Student: Which surface of the target does the binder cover?

Tutor: A patch on amidase effector protein 4, a type VI secretion system effector from Oxalobacteraceae. It spans the start of a helix, nearby strands and several loops, and includes several arginines. Every structure and binding effect discussed here is inferred by computation, not observed.

Student: The target's sequence is: MKPAFITLRENYSSVDAVGQVALFGEIGWEDLIDQENFRNTCAIRVSLALIKSGVRLKGRMAIRKGPFKGALIEPGQARLSHMLASPALCGAPEKFCRATALAGVGQRQGLVAFFRIPGYLDGAGGHIDILLPSAGSKECGSACYWDCGEVWFWELR

The starting design, an 88-residue minibinder, is: MKEKIKEALDRMAEELGDVEGNEELVQLFLEGKKKREINNEKDLEKFAKEMLKEIEKEIKKQGFNYDMKEIKELFEEVLEDFKEKVKQ

Structure prediction before any mutation:
């Protein structure tokens, strides 16, 4: 159930374009804005973009207002990535180590997850984002972390 | 086997730290992993059960407001995925 990349990108709100306050205001999570454990919004933004693109997630937290009220966001990066690996969603990702990821992904576009980022949660922390098509630049919707333990990639057309 | 156990342990640590931003519980889990040799399914199951008890004790001791049901469910999901992969 992979969305078209242009649809996902149009529905994706990057950190630079939409701050946390505006993001949480859109989905009715105003009470969470000051909470430390919601400062990392990467999985929330990807979940929301997927929901807006017609993908149904079995996430843990409901959108509380707006046209997508009741849809389930998965706020955890690692958990969201494992959900997407399901055949019912995006299927098995291409997996790369640090040394091979940039060459392996090439100029393609889609979803990207970075696992075990150095210095984040004692090396357990990760990030998920959209990957923009670019001629050799490391461009994600909000951030790329190519220096990590493992990269998962789902190509989207 | 060794690679699949590493994947399961990595996933437990990664999901434990996700939404909660829970550096203290992740550190507790990683310290517990360092103290043990985890070579097979029985070791992994025993480790997961022991870690859940240690995490619950630490939550109670420190007065942390974490949902033990959620932590238990994530470990159970990882264990079920591991068991399925090993049987293939």
């Amino acid at each position: 159930m992979k969305p078209a990349f242009i649809t996902l990108r149009e529905n994706y709100s990057s950190v630079d374009a939409v701050g946390q306050v505006a993001l949480f205001g859109e989905i009715g999570w105003e009470d969470l804005i000051d909470q430390e454990n919601f400062r990392n919004t990467c999985a929330i933004r990807v979940s929301l973009a997927l929901i807006k693109s017609g993908v149904r997630l079995k996430g843990r937290m409901a959108i509380r207002k707006g046209p997508f009220k009741g849809a389930l966001i998965e706020p955890g990066q690692a958990r969201l990535s494992h959900m997407l690996a399901s055949p019912a969603l995006c299927g098995a990702p291409e997996k790369f180590c640090r040394a091979t990821a940039l060459a392996g992904v090439g100029q393609r576009q889609g979803l990207v997850a970075f696992f075990r980022i150095p210095g984040y949660l004692d090396g357990a922390g990760g990030h998920i984002d959209i990957l923009l098509p670019s001629a050799g630049s490391k461009e994600c919707g909000s951030a790329c972390y190519w220096d990590c333990g493992e990269v998962w990639f789902w190509e989207l057309r | 086997m060794k690679e699949k156990i590493k994947e399961a342990l990595d996933r437990m640590a990664e999901e434990l730290g996700d939404v909660e931003g829970n550096e203290e519980l992740v550190q507790l889990f990683l310290e517990g992993k360092k103290k043990r040799e985890i070579n097979n399914e029985k070791d992994l199951e025993k480790f997961a059960k022991e870690m859940l008890k240690e995490i619950e004790k630490e939550i109670k001791k420190q007065g942390f407001n974490y949902d033990m049901k959620e932590i238990k469910e994530l470990f159970e999901e990882v264990l079920e995925d591991f068991k399925e992969k090993v049987k293939q």

Each step mutates the best design so far, the template. What happens with E15D?

Tutor: Binder Glu15, in helix 1, rests against target Ala78 and Arg79 and forms a salt bridge with the arginine. The mutation is predicted to weaken binding greatly, so the template stays. No reliable bound arrangement emerges. Aspartate keeps the charge but is one carbon shorter, which suggests that reach matters here.

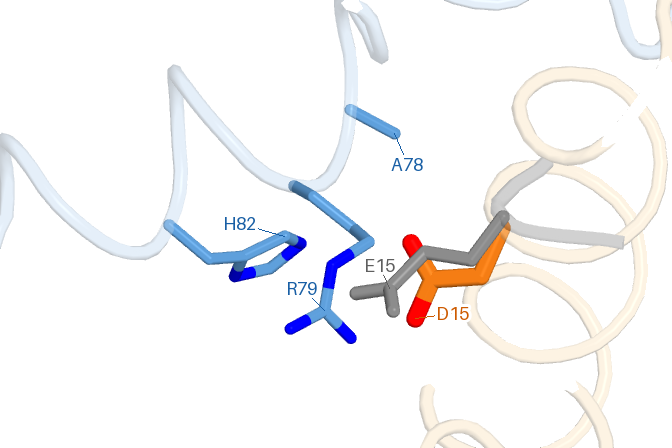
E15D near target Ala78, Arg79 and His82, with the old side chain gray, the new one orange and target residues blue. Here and below, any dashes link polar atoms that lie close in one sampled model; the text counts only contacts that most of the models share.

Student: What about D18S with V19H?

Tutor: In binder helix 1, Asp18 lies against target Gly76, Gln77 and Ala78 and hydrogen-bonds to the backbone from Gln77 to Arg79. Val19 grazes target Asn37 and Arg60. The pair is predicted to weaken binding and is dropped. The binder's placement becomes uncertain. A carboxylate suits the exposed backbone NH groups at a helix's start, so serine may be a poor substitute, though His19 could also be responsible.

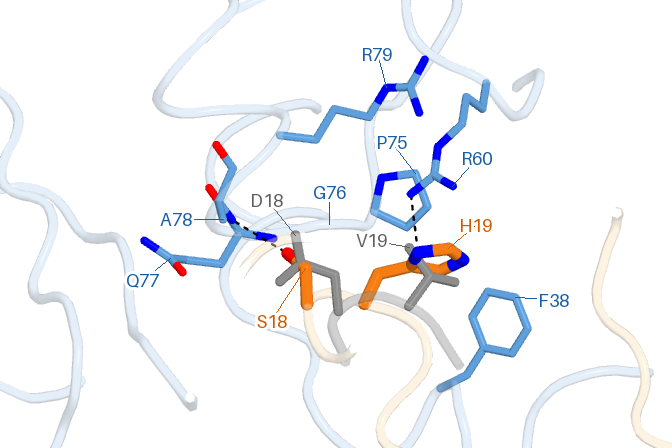
D18S and V19H, with target residues including Arg60 and Gly76 to Arg79.

Student: And Q27K, in helix 2?

Tutor: Binder Gln27 only brushes target Asp122. Lysine is predicted to strengthen binding, and this variant becomes the template. Lys27 settles against Asp122, where its positive charge probably complements the acidic side chain.

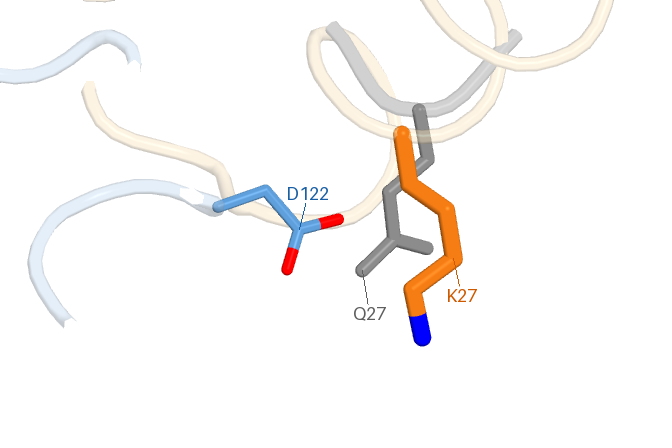
Q27K beside target Asp122.

Student: How do E23D and Y66R fare together?

Tutor: Binder Glu23, in helix 2, leans on target Leu121, while Tyr66, in a binder loop, hardly reaches target Asn37. This step is predicted to strengthen binding greatly, and both mutations carry forward. Asp23 touches target Leu121 and Asp122, despite sharing the latter's charge, and Arg66 skims target Glu36. Binder Asn22 gains a hydrogen bond to Glu36, while helix 1 loses some packing. This step alone cannot divide the credit.

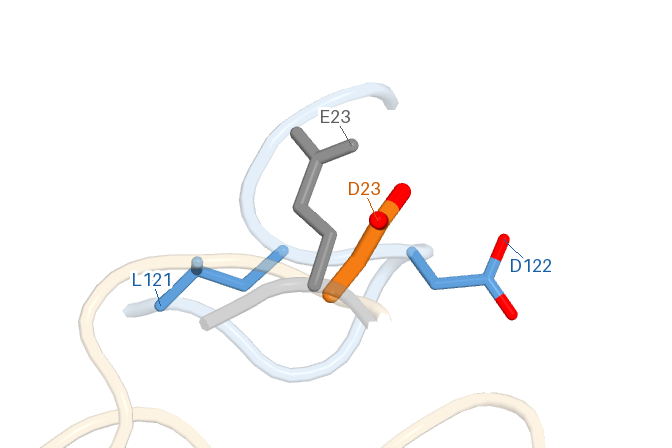
E23D beside target Leu121 and Asp122.

Student: What do E14L and E15Q do?

Tutor: Binder Glu14 lies along target Arg116 in a salt bridge, and Glu15 contacts target Arg79. Replacing both is predicted to weaken binding sharply, so the template is unchanged. The complex cannot be modelled with confidence. Removing negative charges that face arginines is the likely cause, though neither mutation is isolated.

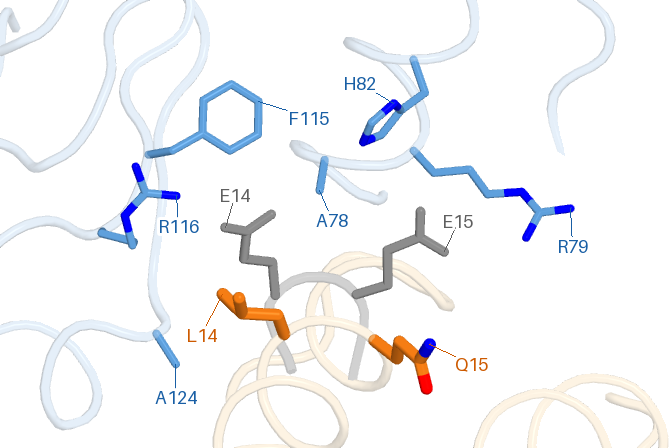
E14L and E15Q, with target residues including Arg79, His82 and Arg116.

Student: And D10E with N22R?

Tutor: Binder Asp10, in helix 1, forms a salt bridge with target Arg116, and the binder's loop residue Asn22 hydrogen-bonds to target Glu36. Together the mutations are predicted to weaken binding greatly, and neither is kept. Glu10 preserves the bridge, but Arg22 loses the hydrogen bond and merely grazes target Asn37. Packing also lapses between binder Glu14 and target Arg116, and between binder Asp23 and target Leu121. Either longer side chain might unsettle its neighbours.

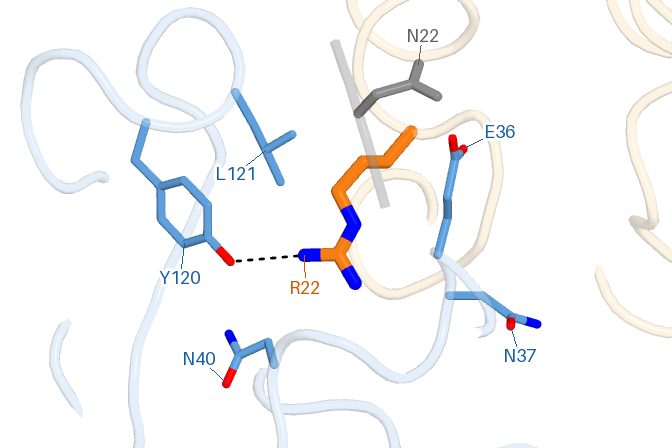
N22R, with target residues including Glu36, Asn37 and Leu121.

Student: What follows from E20T?

Tutor: Binder Glu20, at the end of helix 1, has only marginal contact with target Asn37 in this template. Threonine is predicted to strengthen binding and is adopted. Its own contact is just as faint. Elsewhere, binder Val26 now meets target Asp122, binder Asp23 no longer sits close to that like charge, and Asn22 lets go of target Glu36. The benefit may therefore be indirect.

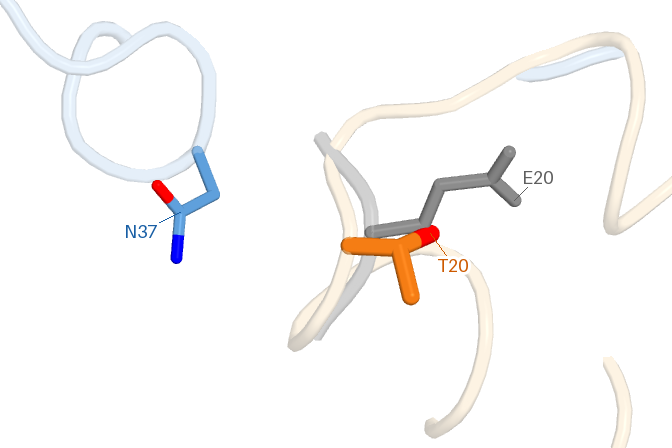
E20T near target Asn37.

Student: How about L30K?

Tutor: Binder Leu30, in helix 2, scarcely meets target Asp122. The mutation is predicted to strengthen binding, so it joins the template. Lys30 hydrogen-bonds to the backbone of Asp122. Leucine's side chain cannot do that, which plausibly explains the gain.

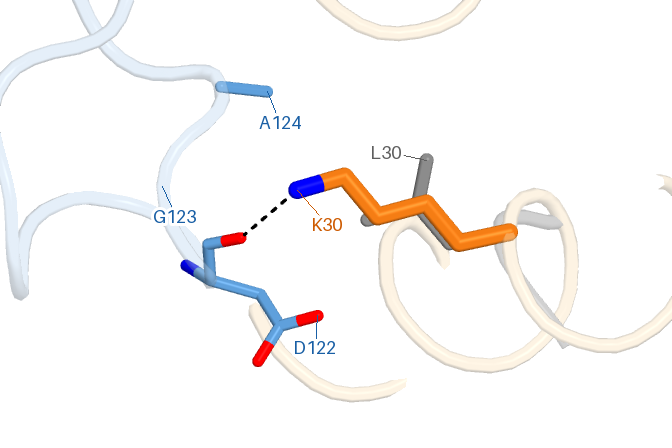
L30K beside target Asp122, Gly123 and Ala124.

Student: What does R66Y do?

Tutor: Binder Arg66 now lightly brushes target Asn37. Restoring tyrosine is predicted to weaken binding greatly, so arginine stays. Tyr66 makes no consistent target contact. This suggests that Arg66 contributes to the earlier paired gain, although its sparse contacts do not explain why.

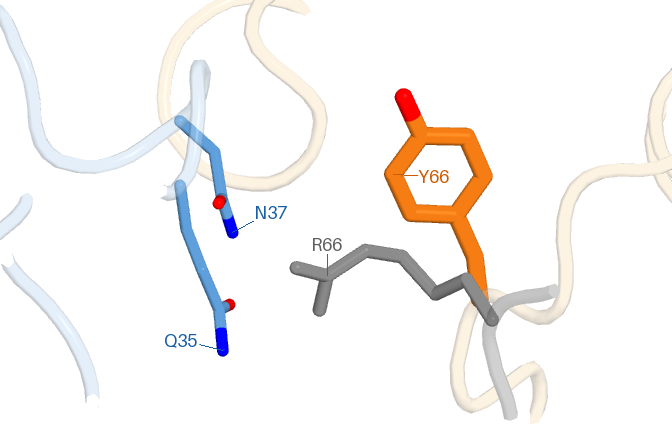
R66Y near target Gln35 and Asn37.

Student: And D23E with L74W?

Tutor: Binder Asp23 rests on target Leu121, and Leu74, in helix 4, just reaches target Arg60 and Arg79. The combination is predicted to weaken binding severely and is set aside. Glu23 adds a hydrogen bond to the backbone of target Asp122 while approaching its negative charge, and Trp74 presses against both arginines. The bulky ring may disturb their pairing with binder glutamates, but this step cannot separate the mutations.

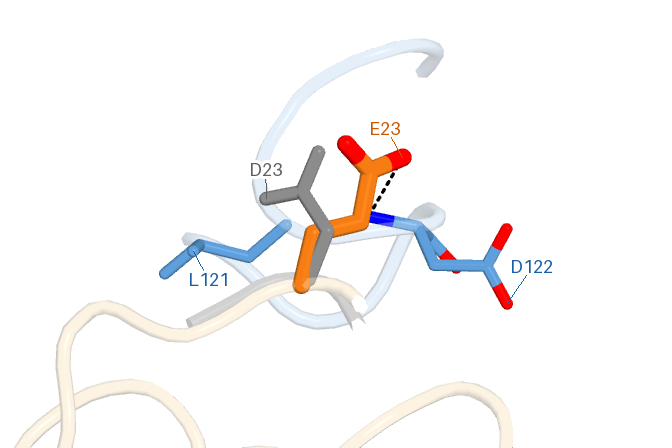
D23E beside target Leu121 and Asp122.

Student: What happens with A13Y?

Tutor: Binder Ala13, in helix 1, makes glancing contact with target Ala124. Tyrosine is predicted to weaken binding greatly, so alanine remains. Tyr13 hydrogen-bonds to the backbone of target Asp122 and lies against Gly123 and Ala124. However, binder Glu14 loses its contact with Ala124, and binder Val26 shifts there from Asp122. The ring probably makes its contacts at the expense of a better fit around it.

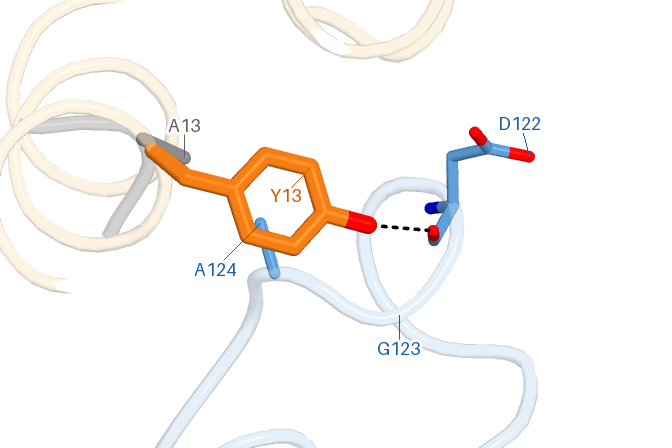
A13Y beside target Asp122, Gly123 and Ala124.

Student: What about D23E alone?

Tutor: Binder Asp23 again starts against target Leu121. This mutation is predicted to leave binding about the same, and the template keeps aspartate. Glu23 also reaches target Asp122, with extra packing perhaps offset by repulsion. Since either acid seems acceptable, L74W is the likely source of the loss when the two are combined.

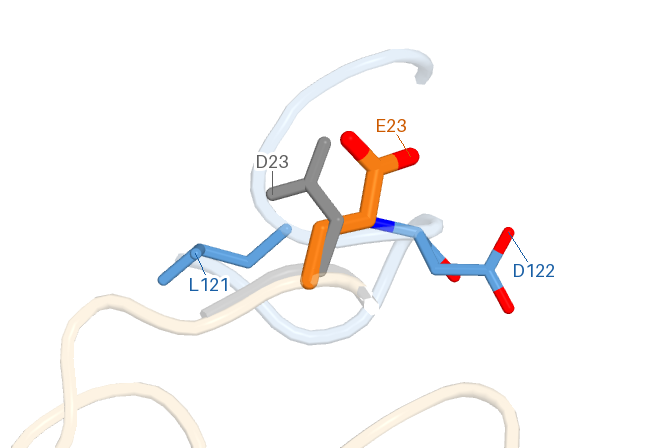
D23E on its own, with target Leu121 and Asp122.

Student: How do E15I and R66A fare?

Tutor: Binder Glu15 lies against target Arg79, and Arg66 grazes target Asn37. This pair is predicted to weaken binding greatly and is discarded. No dependable placement is found. Other replacements at each position are unfavorable on their own, so both mutations may contribute.

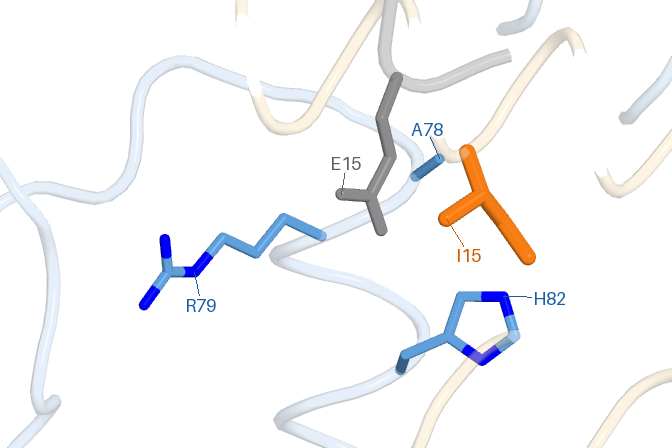
E15I near target Ala78, Arg79 and His82.

Student: And T20H?

Tutor: Binder Thr20 only skims target Asn37. Histidine is predicted to weaken binding sharply, so threonine stays. His20 touches Asn37 just as lightly, but binder Val26 adds contact with target Ala124, and Asp23 is again close to target Asp122. That like-charge approach accompanies both glutamate and histidine at position 20, hinting that compact threonine seats the binder better. It hardly explains so large a loss, though.

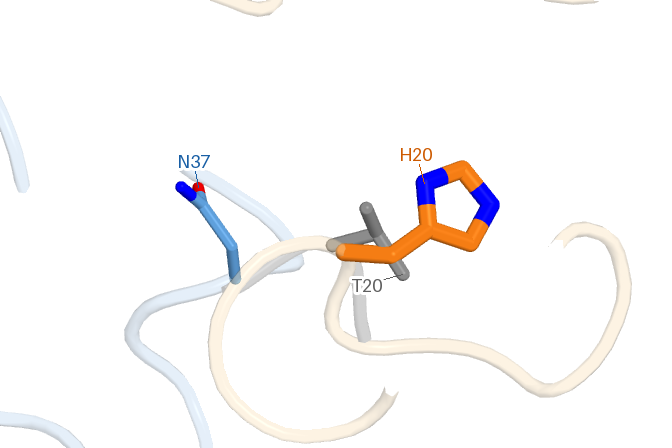
T20H near target Asn37.

Student: What does V19Y do?

Tutor: Binder Val19 now hydrogen-bonds through its backbone to target Asn37. Binding is predicted to stay essentially unchanged, and valine is retained. Tyr19 keeps the same bond, presumably because it does not depend on the side chain.

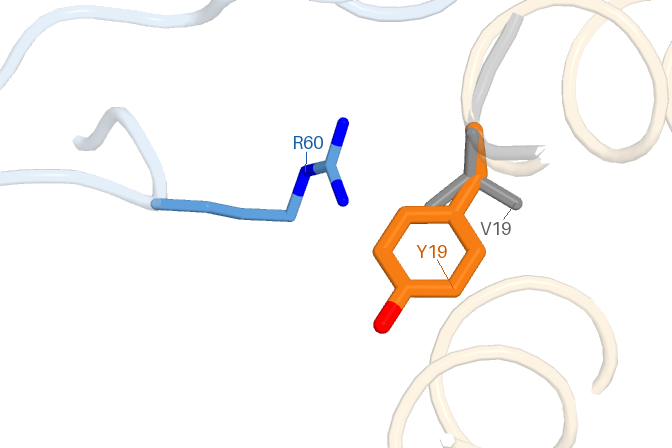
V19Y near target Arg60.

Student: Which design ranks best overall?

Tutor: The template carrying E20T, E23D, Q27K, L30K and Y66R. Together these mutations are predicted to strengthen binding greatly over the start, and the interface is modelled with confidence.

Its sequence is: MKEKIKEALDRMAEELGDVTGNDELVKLFKEGKKKREINNEKDLEKFAKEMLKEIEKEIKKQGFNRDMKEIKELFEEVLEDFKEKVKQ

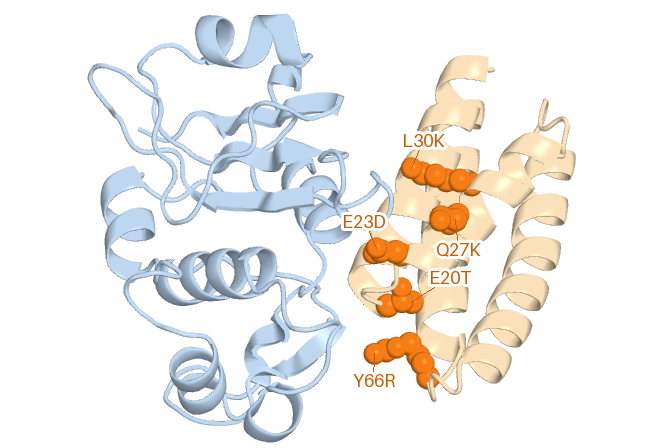
The final complex, with the target pale blue, the binder pale orange and side chains that differ from the start as orange spheres.

Student: So what does this target want from a binder?

Tutor: The predictions favor acidic side chains facing its arginines. Binder Glu14 pairs with target Arg116, and Glu15 meets Arg79, where glutamate's length appears important. In helix 4, binder Glu70 and Glu77 form salt bridges with target Arg60 and Arg79 respectively, though no step probes them. Binder Asp18 caps the start of the target's helix, and Arg11 rests on target His82.

Around target Asp122, they favor lysines at binder positions 27 and 30, with Val26 alongside and either acid at 23 against target Leu121. They also prefer threonine at 20 and arginine at 66, for reasons the contacts leave unclear, while 19 accepts valine or tyrosine.

They disfavor shortening Glu15, neutralizing Glu14 and Glu15 together, and placing large rings at 13, 20 and probably 74. As Tyr13 illustrates, added contacts can still come with weaker predicted binding.